How does an antibody grip a surface made mostly of strands, where greasy and aromatic side chains lie among polar groups and acids? That is the problem posed by this site on a VOC domain-containing protein from Intestinibaculum porci.

Target: MTEHIVYVHDPKAMKAYYTDKLGFTLLAEREGPRYVLGFENTPIRIVLASRHLATDPKQANEMPSLLLKVKDIHKVYNTMRDRGVVVSDLFELGDMKTFNFADGENHYMACWQR

Starting antibody Fv: VH: EVQLVQSGAEVKKPGASVKVSCKASGYYSTSGLTYWVRQAPGQGLEWIGEILPILGHINFNEKFKSRATLTVDTSTSTAYLELSSLRSEDTAVYYCARGLVEIYWGQGTLVTVSS VL: DIQMTQSPSSLSASVGDRVTITCKASQNVGNSVAWFQQKPGKAPKGLIRSGGPLSSGVPSRFSGSGSGTDFTLTISSLQPEDFATYYCQQRRSNSLTFGQGTKVEIK

Backbone model:
Amino acid sequence: MTEHIVYVHDPKAMKAYYTDKLGFTLLAEREGPRYVLGFENTPIRIVLASRHLATDPKQANEMPSLLLKVKDIHKVYNTMRDRGVVVSDLFELGDMKTFNFADGENHYMACWQR
Amino acid sequence: EVQLVQSGAEVKKPGASVKVSCKASGYYSTSGLTYWVRQAPGQGLEWIGEILPILGHINFNEKFKSRATLTVDTSTSTAYLELSSLRSEDTAVYYCARGLVEIYWGQGTLVTVSS
Amino acid sequence: DIQMTQSPSSLSASVGDRVTITCKASQNVGNSVAWFQQKPGKAPKGLIRSGGPLSSGVPSRFSGSGSGTDFTLTISSLQPEDFATYYCQQRRSNSLTFGQGTKVEIK
């Protein structure tokens, strides 16, 4: 499991956005608060943290390039789109299907399926 | 805001190569997909190719496939286009663009190919 | 590869006019068409994202419509800052191609 910290202005609101709109599951709450989120059976974990918890101001502004491998990209795409998530259209990159989406603070991520 | 800063203008002779750089600046990342477009004087936009290194994806317009190389230095957030065997019809402004939903463009790099 | 053909290649219009630009794909591209605006000496600027939503900061007088092979960019009431060249772009089926452009000029 690989954890990726996403620094946000409102961790509680973003936790709800991730669970209710993006389809993430809350796995744990740590001190800070820090919300640990998973997506389906992917080995990736997102840790939502307040920007003030970053040890370096530049770190608080960084956004990891997150690429979520999904089992059924059409289902994930349609669900996010129907919930009003900002999404690109589905398109091909080589032998993969992919789309981009934004979280509630305009952090961009992608889903892909080979 | 994401800003893409490209290397400066180049003057080349036919048969030479050029390498154009495109650095993402600021504190925000994009999805990592970078694509390259050129525009000859008075002409429209022409896609050259694209690269997404984390997924091992590189794809080209067939017109450029034999002469173009795309790379990324992830440590500096800098993408590179190298175009070899230059001809006078390769004279153009070369743009990098990054993103899939919101597209951010570099300022362009003029490459002039003349004897 | 998928060709994108814009009509017209140029047009002259007055401030306040309704302007319609069309883009035809050689194959079905679903709704995977975006529109860009380019002013002389400047990089292209996103206008309409794939699927029709406006790009950030774009005025509501711009709209995109269409699916399949036929797509339309509409400017409902042309403004002085809208005199520019407009490009459609498709990204379906592992390719990316632009239309040849439509220059909108002052009448």
């Amino acid at each position: 499991m690989t954890e990726h910290i996403v620094y946000v202005h409102d961790p509680k609101a973003m936790k709800a956005y991730y669970t209710d709109k993006l389809g993430f599951t809350l796995l744990a709450e740590r001190e800070g608060p820090r919300y640990v989120l998973g997506f389906e059976n992917t080995p990736i974990r997102i840790v939502l943290a307040s920007r003030h918890l970053a040890t370096d101001p530049k770190q608080a502004n960084e956004m990891p390039s997150l690429l979520l491998k999904v089992k059924d990209i059409h289902k994930v795409y349609n669900t996010m789109r129907d919930r009003g998530v900002v999404v690109s259209d589905l398109f091909e990159l080589g032998d993969m299907k992919t789309f981009n989406f934004a979280d509630g603070e305009n952090h961009y991520m992608a889903c892909w399926q080979r | 805001e994401v800003q893409l800063v490209q290397s400066g203008a180049e003057v080349k002779k036919p048969g030479a190569s050029v390498k154009v750089s495109c650095k993402a600046s600021g504190y925000y990342s994009t999805s990592g997909l970078t694509y390259w477009v050129r525009q000859a004087p008075g002409q429209g936009l022409e896609w050259i190719g694209e690269i997404l290194p984390i997924l091992g994806h590189i794809n080209f317009n067939e017109k450029f496939k034999s002469r173009a190389t795309l790379t990324v230095d992830t440590s500096t957030s800098t993408a590179y286009l190298e175009l070899s065997s230059l001809r006078s019809e390769d004279t153009a402004v070369y743009y990098c663009a990054r993103g899939l939903v919101e597209i951010y463009w570099g300022q362009g790099t003029l490459v002039t190919v003349s004897s | 590869d998928i060709q994108m053909t814009q009509s017209p290649s140029s047009l002259s219009a007055s401030v306040g006019d309704r302007v319609t630009i069309t883009c035809k794909a050689s194959q079905n591209v679903g709704n995977s068409v975006a529109w860009f605006q380019q002013k002389p000496g400047k990089a292209p600027k996103g206008l309409i994202r794939s699927g029709g939503p406006l790009s950030s900061g774009v005025p509501s007088r711009f709209s995109g419509s269409g699916s399949g092979t036929d797509f339309t960019l509409t400017i409902s009431s042309l403004q002085p800052e809208d005199f520019a060249t407009y490009y459609c772009q498709q990204r379906r089926s592992n390719s990316l191609t632009f239309g040849q452009g439509t220059k909108v000029e002052i009448k």

Every structure and outcome here is a computed prediction, plausible but untested. Binder residues carry H: or L: for the heavy or light chain, target residues have no prefix, and numbering is sequential along each chain. Each variant is made from, and compared with, the best design so far: the parent.

Good or bad for binding: H:I54M + H:L55F + L:S32I? Neither, by prediction, so the parent stays. Both heavy-chain positions leave L67: methionine meets W112, while phenylalanine keeps M96 and W112 and adds R114. L:I32 settles against D89 and F91. Gains and losses may cancel.

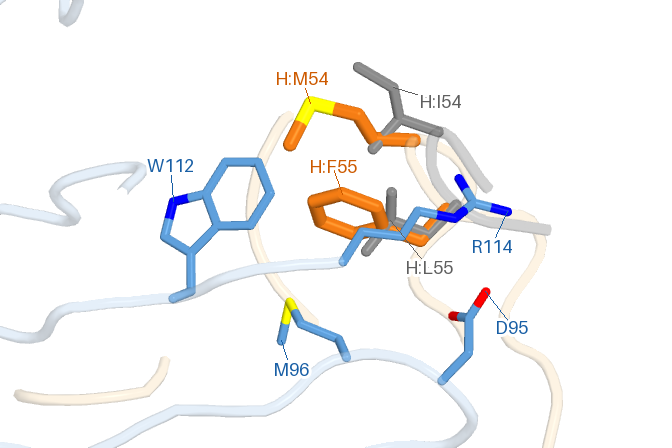
H:L55F and H:I54M overlaid near M96, W112 and R114, with old side chains gray, new ones orange and target residues blue. Here and below, any dashes link polar atoms that lie close in one sampled model; only those that persist from model to model count as bonds in the text.

Would I regret ordering H:Y27N + L:S50G + L:R91T? Probably; predicted binding gets worse. In the parent, H:Y27 and L:S50 only graze the target, while L:R91 rests on F91. Shortening that arginine may matter, but the variant cannot be placed reliably, and no swap is isolated.

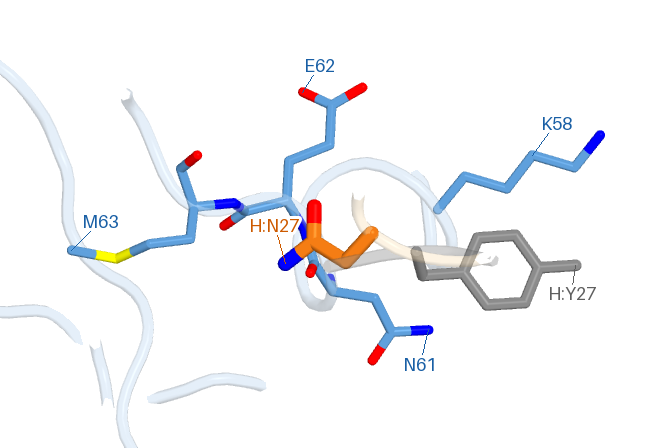
H:Y27N on the parent's pose, near E62 and M63.

Does L:S32R + L:R91V compromise binding? Yes, it is predicted to. L:S32 only brushes D89 and L90, so suspicion again falls on L:R91 and its contact with F91. Without a dependable structure, though, the bulky new arginine cannot be cleared.

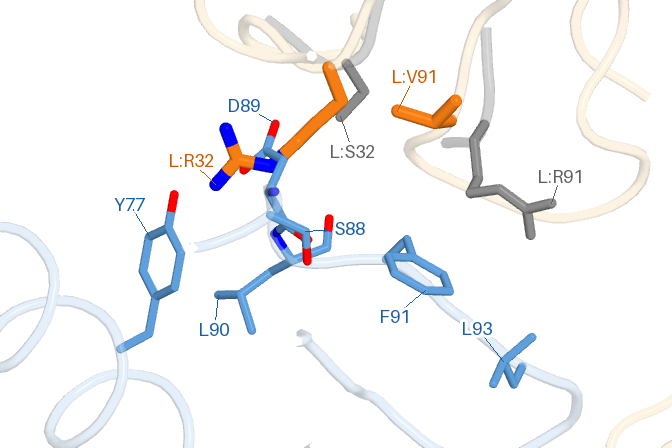
L:S32R and L:R91V on the parent's pose, near D89, L90 and F91.

Is H:L52I good or bad for binding? Very good, the prediction says, and it becomes the parent. Leucine skims L93, and isoleucine merely skims L93 and T98, which explains little. But the binder shifts: H:Y27 hydrogen-bonds to the Y108 backbone, H:L33 meets F91, and H:L55 reaches T98. Branching nearer the backbone may help seat the surrounding loops.

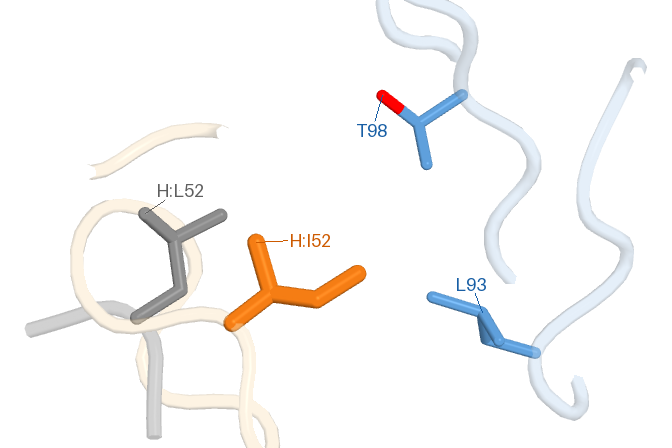
H:L52I beside L93 and T98.

Is H:H57Y + L:P53R an order I'd regret? No, predicted binding improves, and both swaps carry forward. Tyrosine keeps histidine's contact with L93 and extends to M96. Where proline has no lasting contact, arginine hydrogen-bonds to Y77 and forms a salt bridge with D89. Broader hydrophobic cover, charge pairing or both could be responsible.

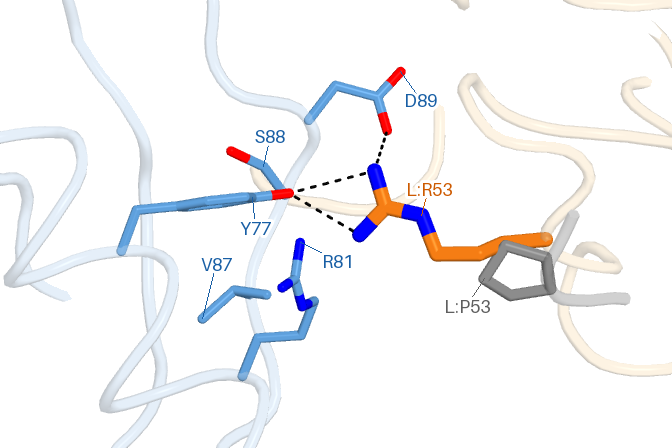
L:P53R with Y77, R81 and D89.

Does H:S29G + H:L55Y weaken binding? Yes, severely, as modelled, and no trustworthy structure emerges. Glycine removes the hydroxyl that can bond to S65, while tyrosine brings a larger, polar-tipped ring where leucine lies against L67, T98 and W112. Either could be costly.

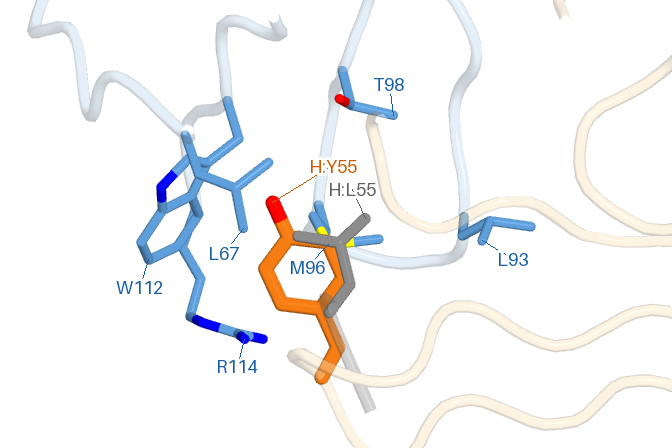
H:L55Y among L67, M96, T98 and W112.

Good or bad for binding: H:L100Y? Bad, by prediction. Tyrosine still lies against N100 and Y108, but leucine's backbone hydrogen bond to N100 disappears. Despite new contacts elsewhere, H:Y27 loses Y108 and H:S29 loses S65. The larger ring probably nudges these polar partners out of alignment.

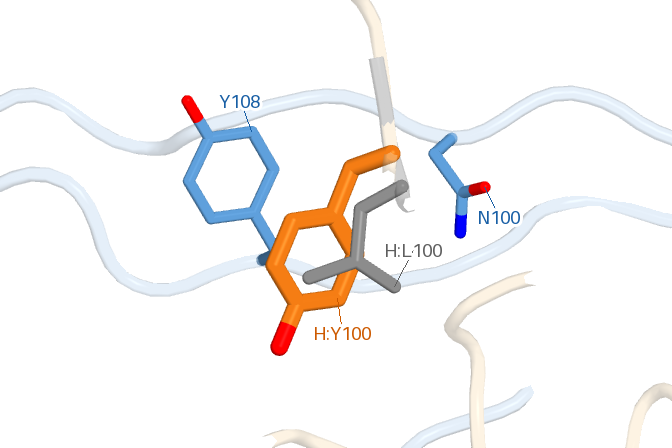
H:L100Y beside N100 and Y108.

Would I be sorry to order H:L33A + H:I54G + H:Y57T? Probably; computed binding is far worse. Each swap shrinks a side chain in use: H:L33 on F91, H:I54 on S65 and L67, and H:Y57 on L93 and M96. Lost hydrophobic cover is a reasonable guess, though the variant's placement is uncertain.

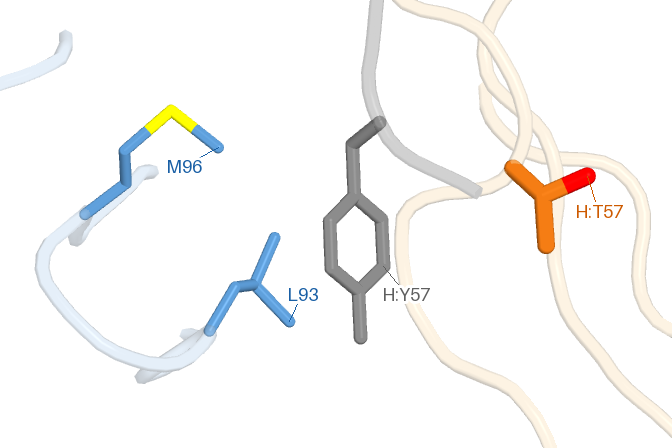
H:Y57T on the parent's pose, near L93 and M96.

Does H:L100T + L:R49F + L:N94L compromise binding? Yes, the predicted loss is large. Threonine keeps Y108 but loses N100. Phenylalanine cannot reproduce the framework arginine's salt bridge with D89 or its hydrogen bond to the V87 backbone. L:L94 keeps L93 and adds F91 and a backbone bond to E92, apparently too little compensation.

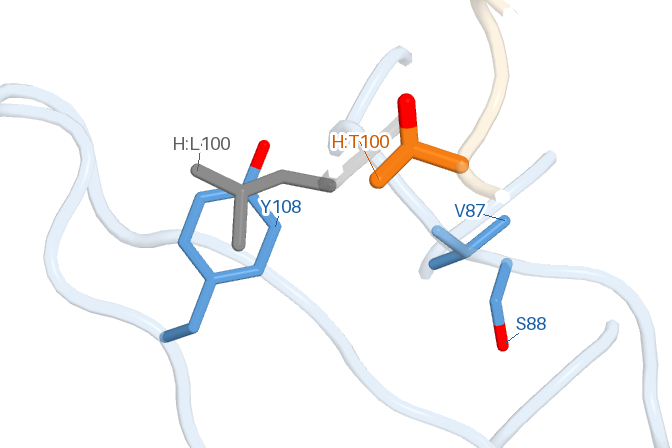
H:L100T overlaid near V87, S88 and Y108.

Is H:Y27M + L:R91I + L:S93H good or bad for binding? Very bad, as computed. Methionine retains M63 but gives up tyrosine's packing and hydrogen bond with Y108, and nearby bonds to S65 vanish. L:I91 still meets F91, and L:H93, like serine, hardly reaches E92, so the heavy-chain losses look the likelier cause.

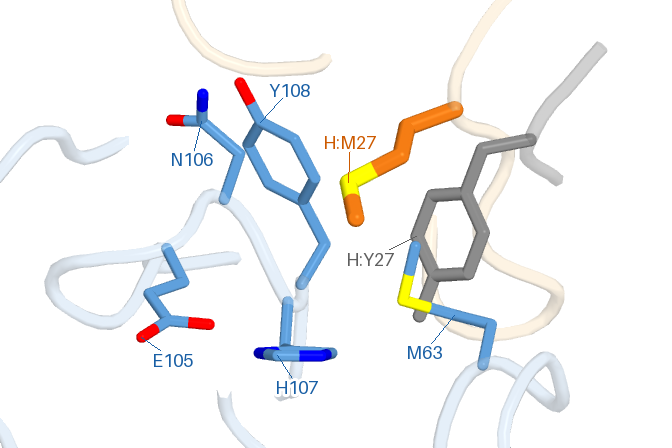
H:Y27M near M63 and Y108.

Would I regret ordering H:S29T + H:Y57R + L:R91E? Probably; expected binding falls sharply, with no reliable structure to inspect. The swaps alter a hydrogen-bond partner of S65, put charge where tyrosine covers L93 and M96, and bring an acid toward F91 and its acidic neighbours. Any of these might hurt.

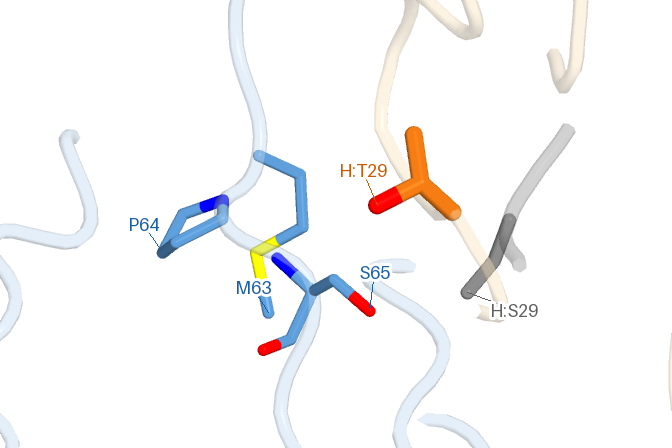
H:S29T near M63, P64 and S65.

Does H:Y57D + L:N94Y set binding back? Yes, a long way in the prediction. Aspartate nearly abandons L93 and M96, plausibly because a short, charged group suits them poorly. The binder moves, and H:Y27 loses M63 and Y108. L:Y94 gains F91 and a backbone bond to E92 without rescuing the variant.

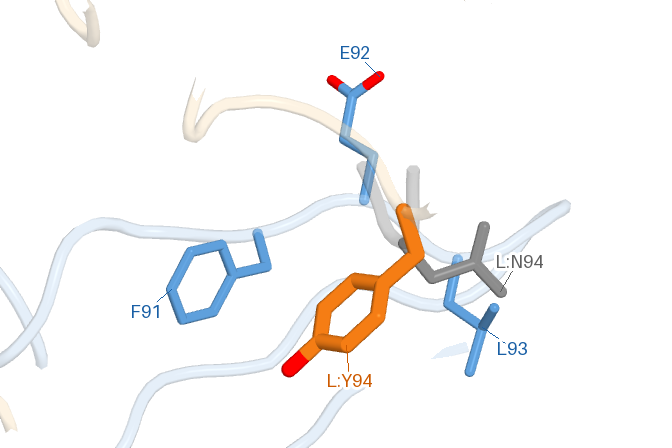
L:N94Y overlaid near F91, E92 and L93.

Good or bad for binding: H:S31L + H:I54A + H:L55F? Good, by prediction, and this becomes the parent. H:L31 gives up serine's side-chain bond to N100, keeps the backbone one, and nestles against S65, Y108, M109 and A110. Alanine largely withdraws from S65 and L67, while phenylalanine adds M96 to leucine's contacts. The extra packing seems to outweigh lost hydrogen bonds, including those to S65 and Y108, though no swap earns sole credit.

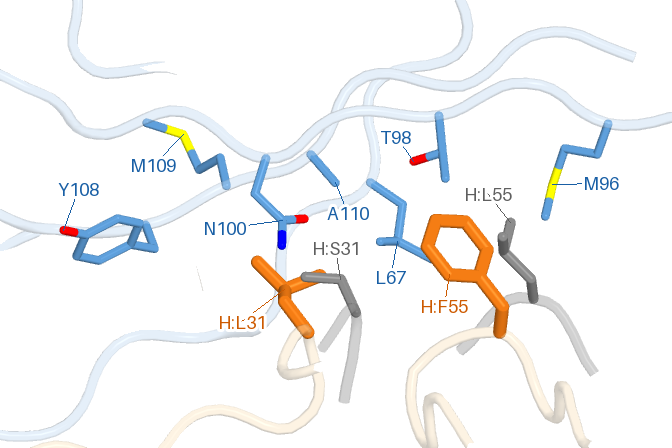
H:L55F and H:S31L with L67, M96, N100, Y108 and A110.

Is H:L31K + L:S50Y + L:R53K something I'd regret ordering? Probably; modelled binding is much worse. Lysine loses H:L31's packing and its bond to N100, perhaps because burying charge is costly, and the binder shifts. L:Y50 trades serine's hydrogen bond to D89 for contact with F91. L:R53 only grazes the target in this parent, and its replacement makes no lasting contact.

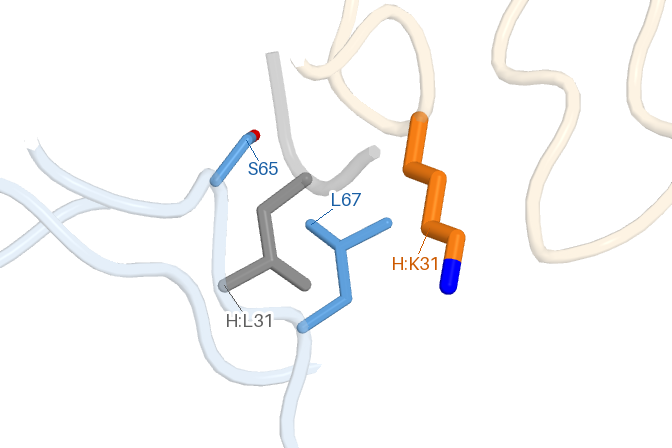
H:L31K overlaid near S65 and L67.

Does H:S29N + H:G99E compromise binding? No, it is predicted to roughly match the parent, which stays. Asparagine, like serine, scarcely engages. Unlike glycine, glutamate reaches S88 and F91 and bonds to the D89 backbone, but repulsion from that acid may offset the gain. D89 also switches its salt bridge from L:R49 to L:R91.

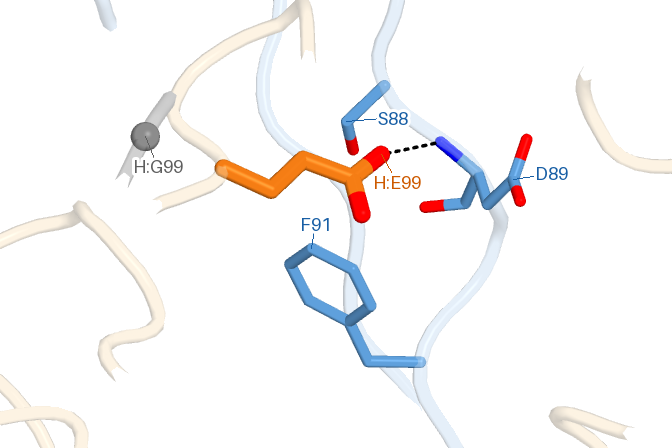
H:G99E with S88, D89 and F91.

The best design overall carries H:S31L + H:L52I + H:I54A + H:L55F + H:H57Y + L:P53R, and is predicted to bind far better than the start, through a confidently modelled interface.

Its sequence: VH: EVQLVQSGAEVKKPGASVKVSCKASGYYSTLGLTYWVRQAPGQGLEWIGEIIPAFGYINFNEKFKSRATLTVDTSTSTAYLELSSLRSEDTAVYYCARGLVEIYWGQGTLVTVSS VL: DIQMTQSPSSLSASVGDRVTITCKASQNVGNSVAWFQQKPGKAPKGLIRSGGRLSSGVPSRFSGSGSGTDFTLTISSLQPEDFATYYCQQRRSNSLTFGQGTKVEIK

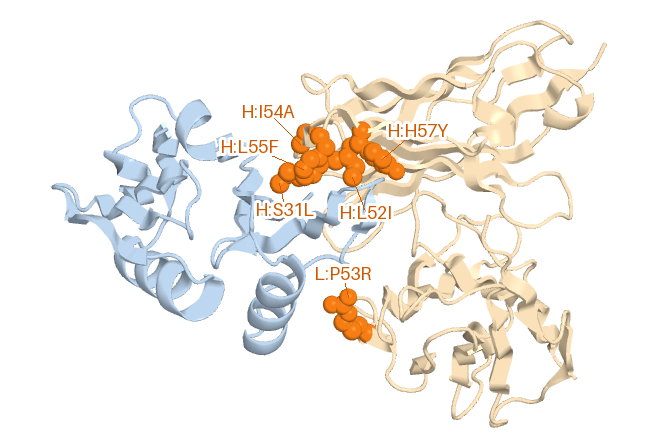
The final complex, target pale blue and binder pale orange, with changed side chains as orange spheres.

So what does this target want? The predictions favor hydrophobic cover across its strands: H:L31 against Y108, M109 and A110; H:F55 against L67, M96, T98 and W112; H:L33 on F91; and H:I52 and H:Y57 on L93. Only the isoleucine's benefit is shown in isolation. H:Y27, H:L100 and H:V101 gather around Y108.

They also favor polar anchors: backbone bonds from H:L31 and H:L100 to N100, H:T30 bonding to S65, L:R49 and L:S50 holding D89, and L:R92 pairing with E92. They argue against tyrosine in place of H:L100. More tentatively, since these swaps come in groups, they discourage charge in place of H:L31 or H:Y57, trimming several packing side chains together, and replacing H:Y27, L:R49 or L:R91.